The target is a putative zinc ribbon domain-containing protein from Eubacteriales, possibly a single domain of it. Its binding site is a tyrosine-rich surface of strands and loops, met by the strands of a 70-residue minibinder. Nothing here has been made or assayed: all structures and outcomes are computed.

Target sequence: MNESNLIGHCTDLNSPYKFVQNYWVEDLLTEYERVKKLNIGEVTEIREAYPTYNYFHLTDPDNNVIEITGGYHICQSCGMAMHESDYGKNADESINTDYCKYCYPNGSFGKNETMEEMIESCVPFYVNEEFETAEEAREYLRRLYPTLKRWKK

Starting binder: GLRVVVLSPEEEKHTVIIESLDELDDVLRDVLGEDEFNSVEVVNVMELPGVTVINLATKDGRIWRVFLPN

In silico complex, binder last:
């Protein structure tokens, strides 16, 4: 459990302009999944406010808005959001938060593949999670991958 | 340039690139408007790796959030 900051209070619980409490967690993705399963209120998607600030909101049944922020890393090779357990490793076994353990297990990319080859291998994982069809996932990955550290020029 | 992001209480995102933090008050005045700018108070400053988050509260409890590089 991680540090949190109270950022203000709104005494009118029916106001559309409500206070936001925020909590910081080590693994935002894991916390997001946990909170969604609790079914204790409305949960937004994870959003980026700033390059190192990702968050989601939980609005409980009493209309309190809680902002949860924390460590959030997208694999810069395959594009998947990572739990802490997914982080890759450098050659000296230290944690690498840029790449996942499947892409970067020991200080180098495990496969010498093209971007197009990586896209095709990753499509099935995106179809099951975010997209209804392989073509939708492929189009998304074709836009995403050129922005990732491994593939951008 | 320094990237500044201001989130309104309604979650409207305003991104402004400035050359110096000395310009911050001008940015906030422009984004919030004169009356709102003069009425808000800093209620929290959170220092995180790579970003400073400043929370500005109105009297009625609405929160503007300001994100700065650090």
């Amino acid at each position: 459990m991680n540090e949190s900051n109270l950022i203000g209070h709104c005494t009118d619980l029916n106001s559309p302009y409500k206070f936001v409490q925020n909590y910081w967690v080590e693994d935002l993705l894991t916390e997001y999944e946990r909170v969604k399963k609790l079914n204790i209120g409305e949960v937004t998607e994870i959003r980026e406010a700033y390059p190192t600030y990702n968050y989601f909101h939980l609005t409980d049944p009493d209309n309190n808005v809680i902002e949860i922020t924390g460590g959030y890393h997208i694999c810069q090779s395959c594009g998947m959001a990572m739990h802490e357990s997914d982080y890759g490793k450098n050659a000296d076994e230290s944690i690498n938060t840029d790449y996942c353990k499947y892409c970067y297990p020991n200080g180098s990319f495990g496969k010498n593949e093209t971007m197009e080859e990586m896209i095709e291998s990753c499509v099935p994982f995106y179809v099951n999670e975010e997209f209804e069809t392989a073509e939708e996932a492929r189009e998304y990955l074709r836009r995403l991958y050129p922005t990732l550290k491994r593939w951008k020029k | 340039g320094l990237r500044v992001v201001v989130l309104s209480p309604e979650e409207e995102k305003h991104t402004v690139i400035i050359e110096s933090l000395d310009e911050l008050d001008d940015v906030l005045r422009d984004v919030l408007g004169e009356d709102e700018f003069n009425s808000v108070e800093v209620v929290n400053v959170m220092e995180l790796p790579g970003v400073t988050v400043i929370n500005l509260a109105t009297k009625d409890g609405r929160i503007w959030r300001v994100f700065l590089p650090n």

Initially, binder R3, V5, V51 and F67 gather around target Y50, while binder M46, L48, V53 and F67 rest against target Y53. Binder E11 hydrogen-bonds to target Y55, and binder R65 forms a salt bridge with target E67. Each trial modifies the best design so far, called the incumbent.

## Trial 1: M46Q/L48F

In this model, M46Q/L48F appears to improve binding, and it becomes the incumbent. Both positions lie in binder strand 3. M46 lay against target N22 and Y53, whereas Q46 hydrogen-bonds to N22. L48 reached only target Y53, but the larger F48 also covers W24 and T69. Amide pairing and aromatic packing may both help; this trial cannot separate them.

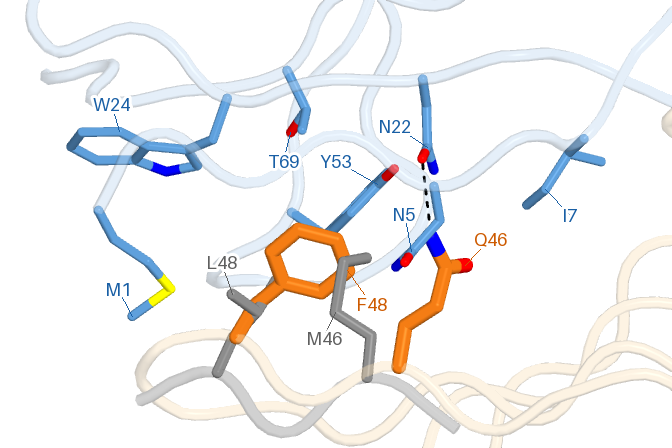
M46Q/L48F near target N22, W24, Y53 and T69, with old side chains gray, new ones orange and target residues blue. Each close-up shows one of several predicted models, with close polar atoms joined by dashes; some don't hold up in repeat predictions, and the text doesn't count them.

## Trial 2: Q46L

For Q46L, the bottom line is essentially unchanged predicted binding, so the incumbent stands. Leucine trades the hydrogen bond to target N22 for packing against N5 and N22, and the binder repositions. The hydrogen bond therefore seems replaceable.

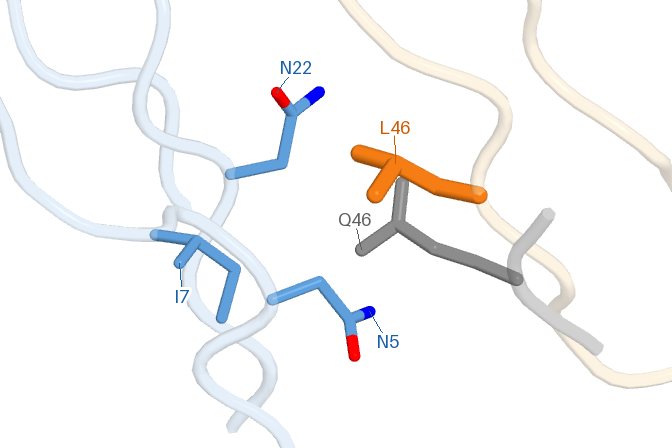
Q46L beside target N5, I7 and N22.

## Trial 3: Q46L/R65N

The Q46L/R65N variant's modelled grip is far looser than the incumbent's. L46 again lies against target N22. In binder strand 5, the short, neutral N65 gives up the salt bridge and only grazes target E67. The binder moves, gaining some packing elsewhere but losing its E11 hydrogen bond to target Y55. Since Q46L alone is tolerated, R65N is the likely cause.

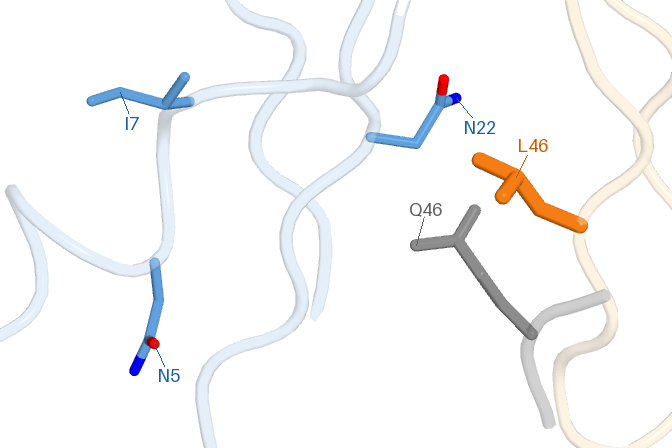
Q46L with target N5, I7 and N22.

## Trial 4: R65M

The sequence containing R65M is predicted to bind much more loosely and is dropped. Methionine still reaches target E67 but cannot pair with its charge. As the binder resettles, its N55 gains a hydrogen bond to target N22 and its E11 loses the one to target Y55. Length without positive charge appears insufficient.

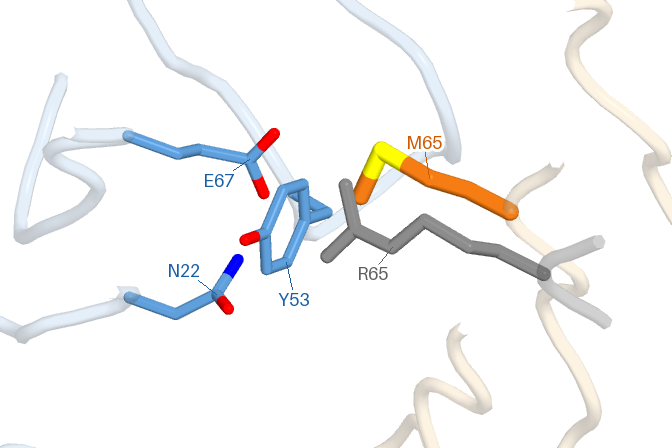
R65M among target N22, Y53 and E67.

## Trial 5: G50I/R65N

Swapped into the incumbent, G50I/R65N severely impairs predicted binding and is discarded. Binder G50, in a loop, had a backbone hydrogen bond to target T52, and R65 had its salt bridge. The variant cannot be placed reliably, so its contacts are unknown. Losing R65 may be explanation enough, and G50I cannot be judged separately.

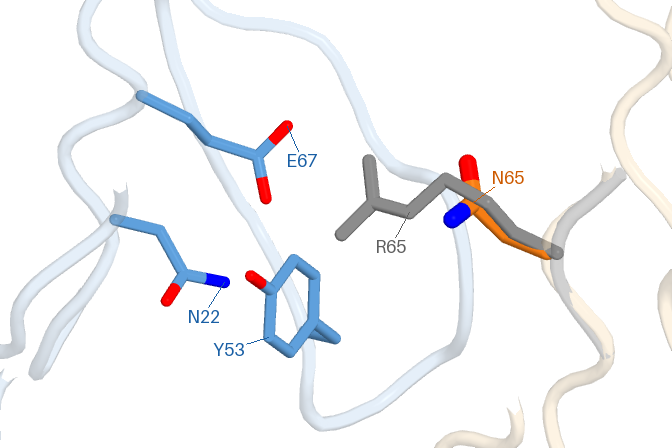
R65N near target N22, Y53 and E67, with the variant overlaid on the earlier design's pose.

## Trial 6: P49F

P49F is computed to be unfavorable for binding, and proline stays. This binder loop position keeps its backbone hydrogen bond to target T52, while the binder shifts and its L7 meets target Y55. The contacts do not explain the decline, though proline's rigidity may help shape the loop.

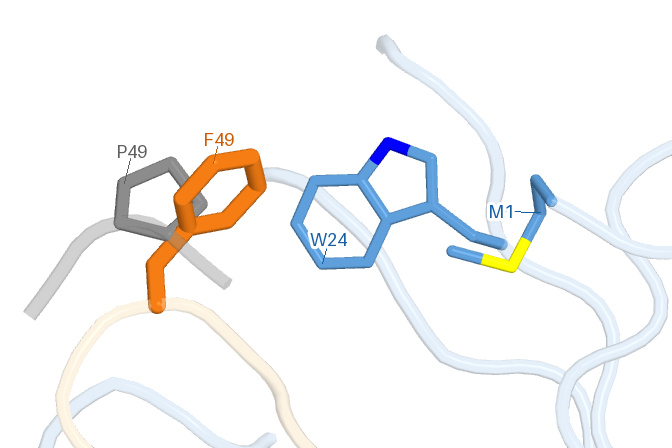
P49F near target M1 and W24.

## Trial 7: E11G

E11G appears to leave the modelled binder no better or worse at binding, and is not adopted. In binder strand 2, E11 formed a salt bridge with target R47 and hydrogen bonds to Y55 and H57; glycine makes no lasting contact. These polar interactions may barely repay the cost of displacing water.

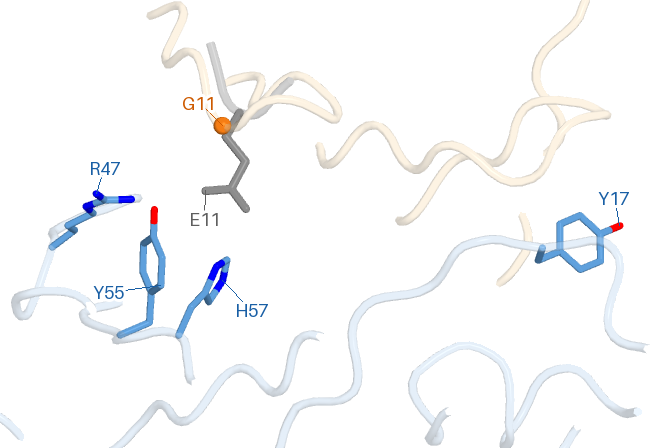
E11G facing target Y17, R47, Y55 and H57.

## Trial 8: R65H

The net prediction for R65H is poorer binding, so arginine remains. Histidine replaces the salt bridge to target E67 with a hydrogen bond, and binder K13 gains contact with target A49. The loss is smaller than with methionine, suggesting that a shorter, mostly neutral hydrogen-bonding group compensates only partly.

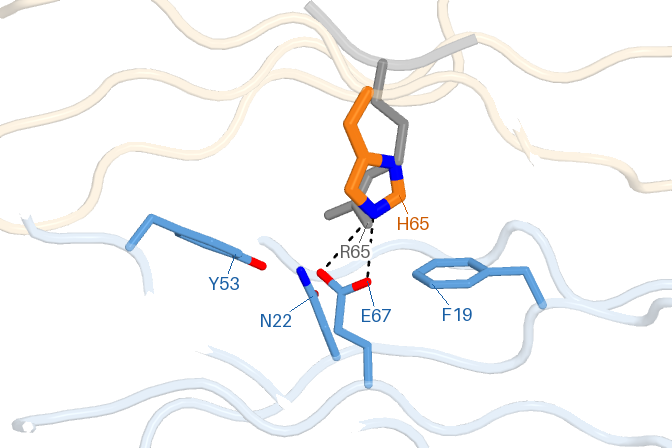
R65H among target F19, N22, Y53 and E67.

## Trial 9: V51T

The V51T variant's predicted grip is tighter, making it the incumbent. In binder strand 4, threonine preserves valine's packing against target Y50 and Y53 and adds hydrogen bonds to the backbone and side chain of target T52. A hydroxyl on a similarly shaped residue plausibly accounts for the gain. The binder also adjusts, its K13 forming a salt bridge with target E48 and its P49 meeting target W24.

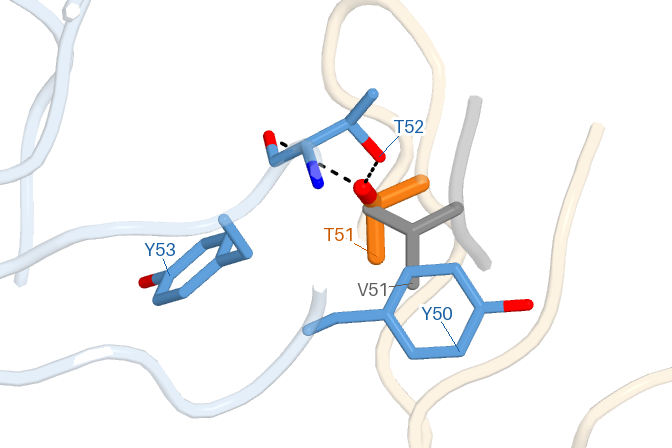
V51T beside target Y50, T52 and Y53.

## Trial 10: V53M

The sequence containing V53M is expected to bind about as tightly, and valine is retained. In binder strand 4, V53 sat against target Y53, whereas methionine only brushes target N22 and Y53. Binder L7 gains contact with target A49. The longer side chain offers no evident advantage.

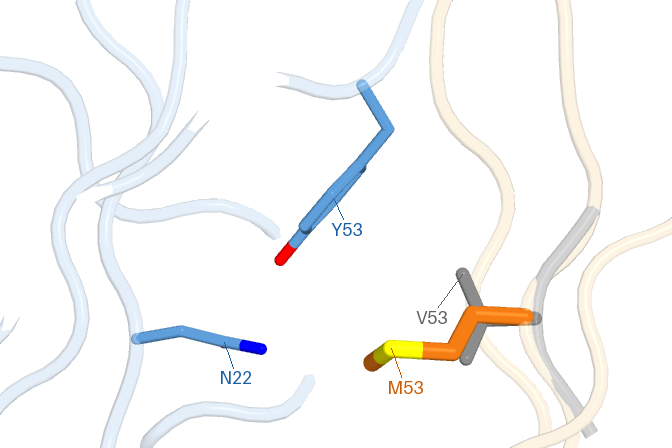
V53M near target N22 and Y53, with the old binder overlaid on the new pose.

## Trial 11: F48L

Introduced into the incumbent, F48L weakens modelled binding, so phenylalanine stays. Restoring leucine keeps contact with target Y53 but forfeits W24 and T69. Binder P49 also loses target W24, and binder T51 loses its hydrogen bonds to target T52. This reversal isolates a contribution from F48, whose ring seems both to cover the aromatic patch and to position its neighbors.

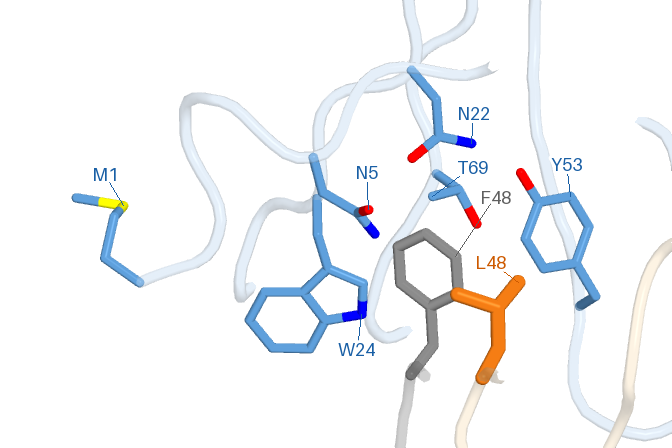
F48L among target N22, W24, Y53 and T69.

## Trial 12: V43I

V43I has little computed effect on binding and is not carried forward. In binder strand 3, valine skimmed target L6 and I7, while isoleucine rests on target F19. Binder Q46 also meets target N5. The added packing is apparently too modest to matter.

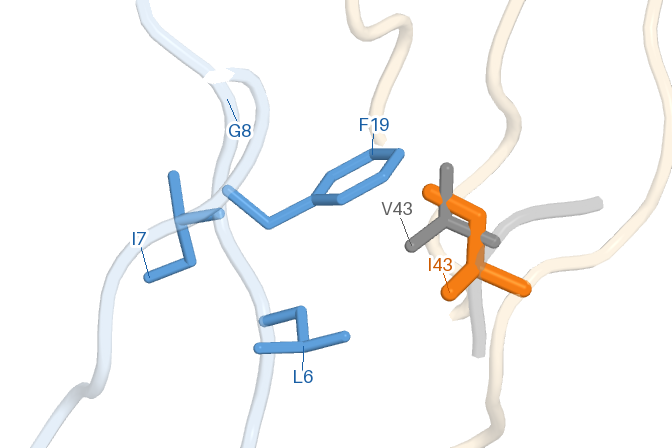
V43I near target L6, I7, G8 and F19.

## Trial 13: G50Y

In this model, G50Y leaves binding about the same, and glycine remains. The binder's new loop tyrosine keeps the backbone hydrogen bond to target T52 and leans on target W24 and T52 as the binder reorients. There is evidently room for a ring, but no clear benefit.

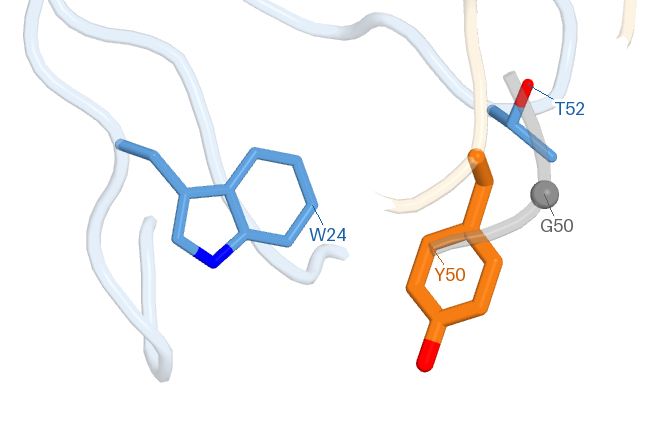
G50Y beside target W24 and T52.

## Trial 14: N44R

The predicted result of N44R is improved binding, and it becomes the incumbent. In binder strand 3, asparagine hardly reached target L6 and I7. Arginine lies along target F19 and hydrogen-bonds to the backbone of target V20, so its long stem and polar tip probably both contribute. The binder shifts, bringing its V43 against target Y17, although its E11 now approaches the like-charged target E67.

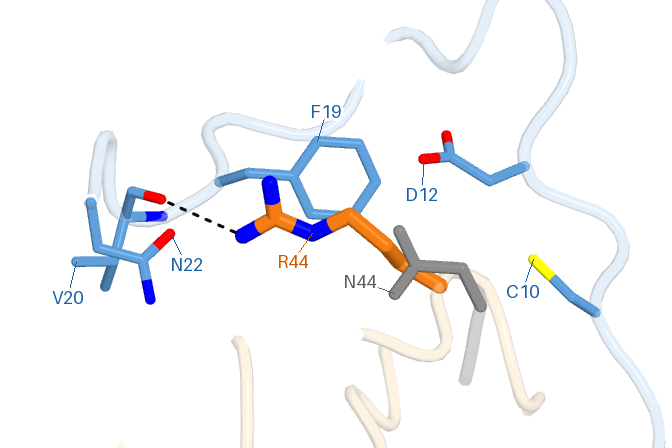
N44R near target F19, V20 and N22, with the old binder overlaid on the new pose.

## Trial 15: N55F

The N55F variant's computed grip is looser, and it is set aside. In binder strand 4, asparagine contacted target F19, and phenylalanine extends to N22 as well. The binder moves and gains contacts elsewhere, but loses its K13 salt bridge to target E48 and its V43 contact with target F19. The bulky ring may disturb the existing fit more than it adds.

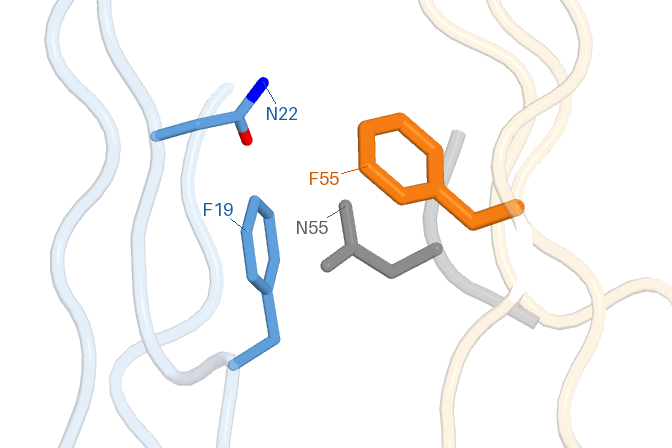
N55F beside target F19 and N22.

## Trial 16: L68K

With L68K, predicted binding is about as tight as before, and the incumbent stands. Either residue at this position in binder strand 5 makes only glancing contact with target Y50. Binder E41 gains a hydrogen bond to target Y17 and binder E11 moves away from target E67, while binder P69 loses target Y50. These peripheral changes may offset one another.

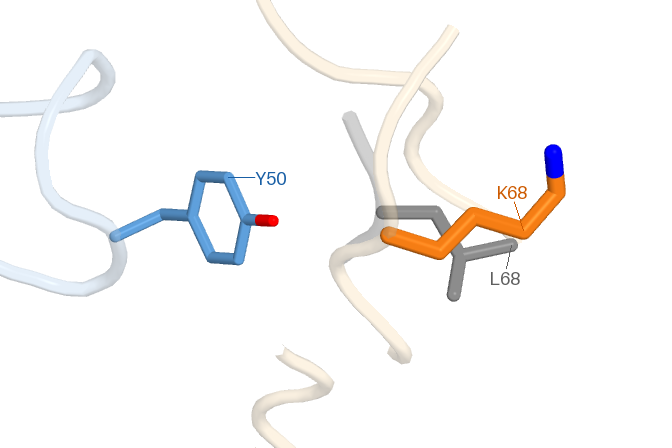
L68K near target Y50.

## The final design

The best design carries N44R/M46Q/L48F/V51T. It is predicted to bind far better than the starting binder, with a confidently modelled interface.

Final binder: GLRVVVLSPEEEKHTVIIESLDELDDVLRDVLGEDEFNSVEVVRVQEFPGTTVINLATKDGRIWRVFLPN

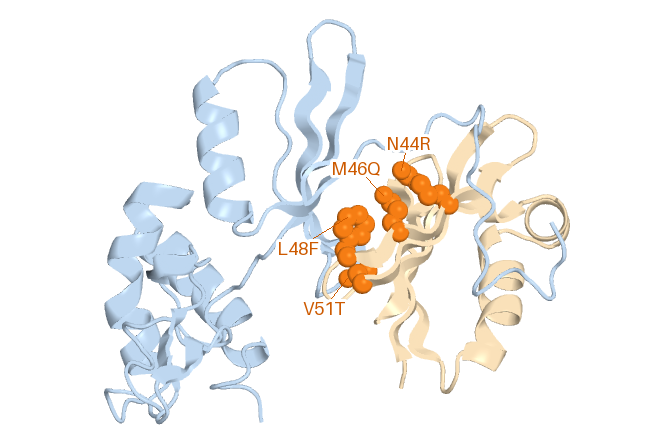
The final complex, with the target pale blue, the binder pale orange and side chains that differ from the start as orange spheres.

The predictions favor a binder that covers the target's aromatic residues and meets the polar groups beside them. Binder position 65 calls for arginine opposite target E67, and position 48 for an aromatic ring across target W24, Y53 and T69. Position 51 favors threonine, which fits against target Y50 and Y53 while hydrogen-bonding to T52. Position 44 favors arginine, spanning target F19 and the V20 backbone. Binder R3, V5 and F67 maintain contact with target Y50, though they were never varied.

Binder positions 11, 43, 46, 50, 53 and 68 each tolerate the single substitution tried, without a predicted gain. The changes to avoid are removing the charge at binder position 65, shrinking F48 to leucine, and replacing binder P49 or N55 with phenylalanine.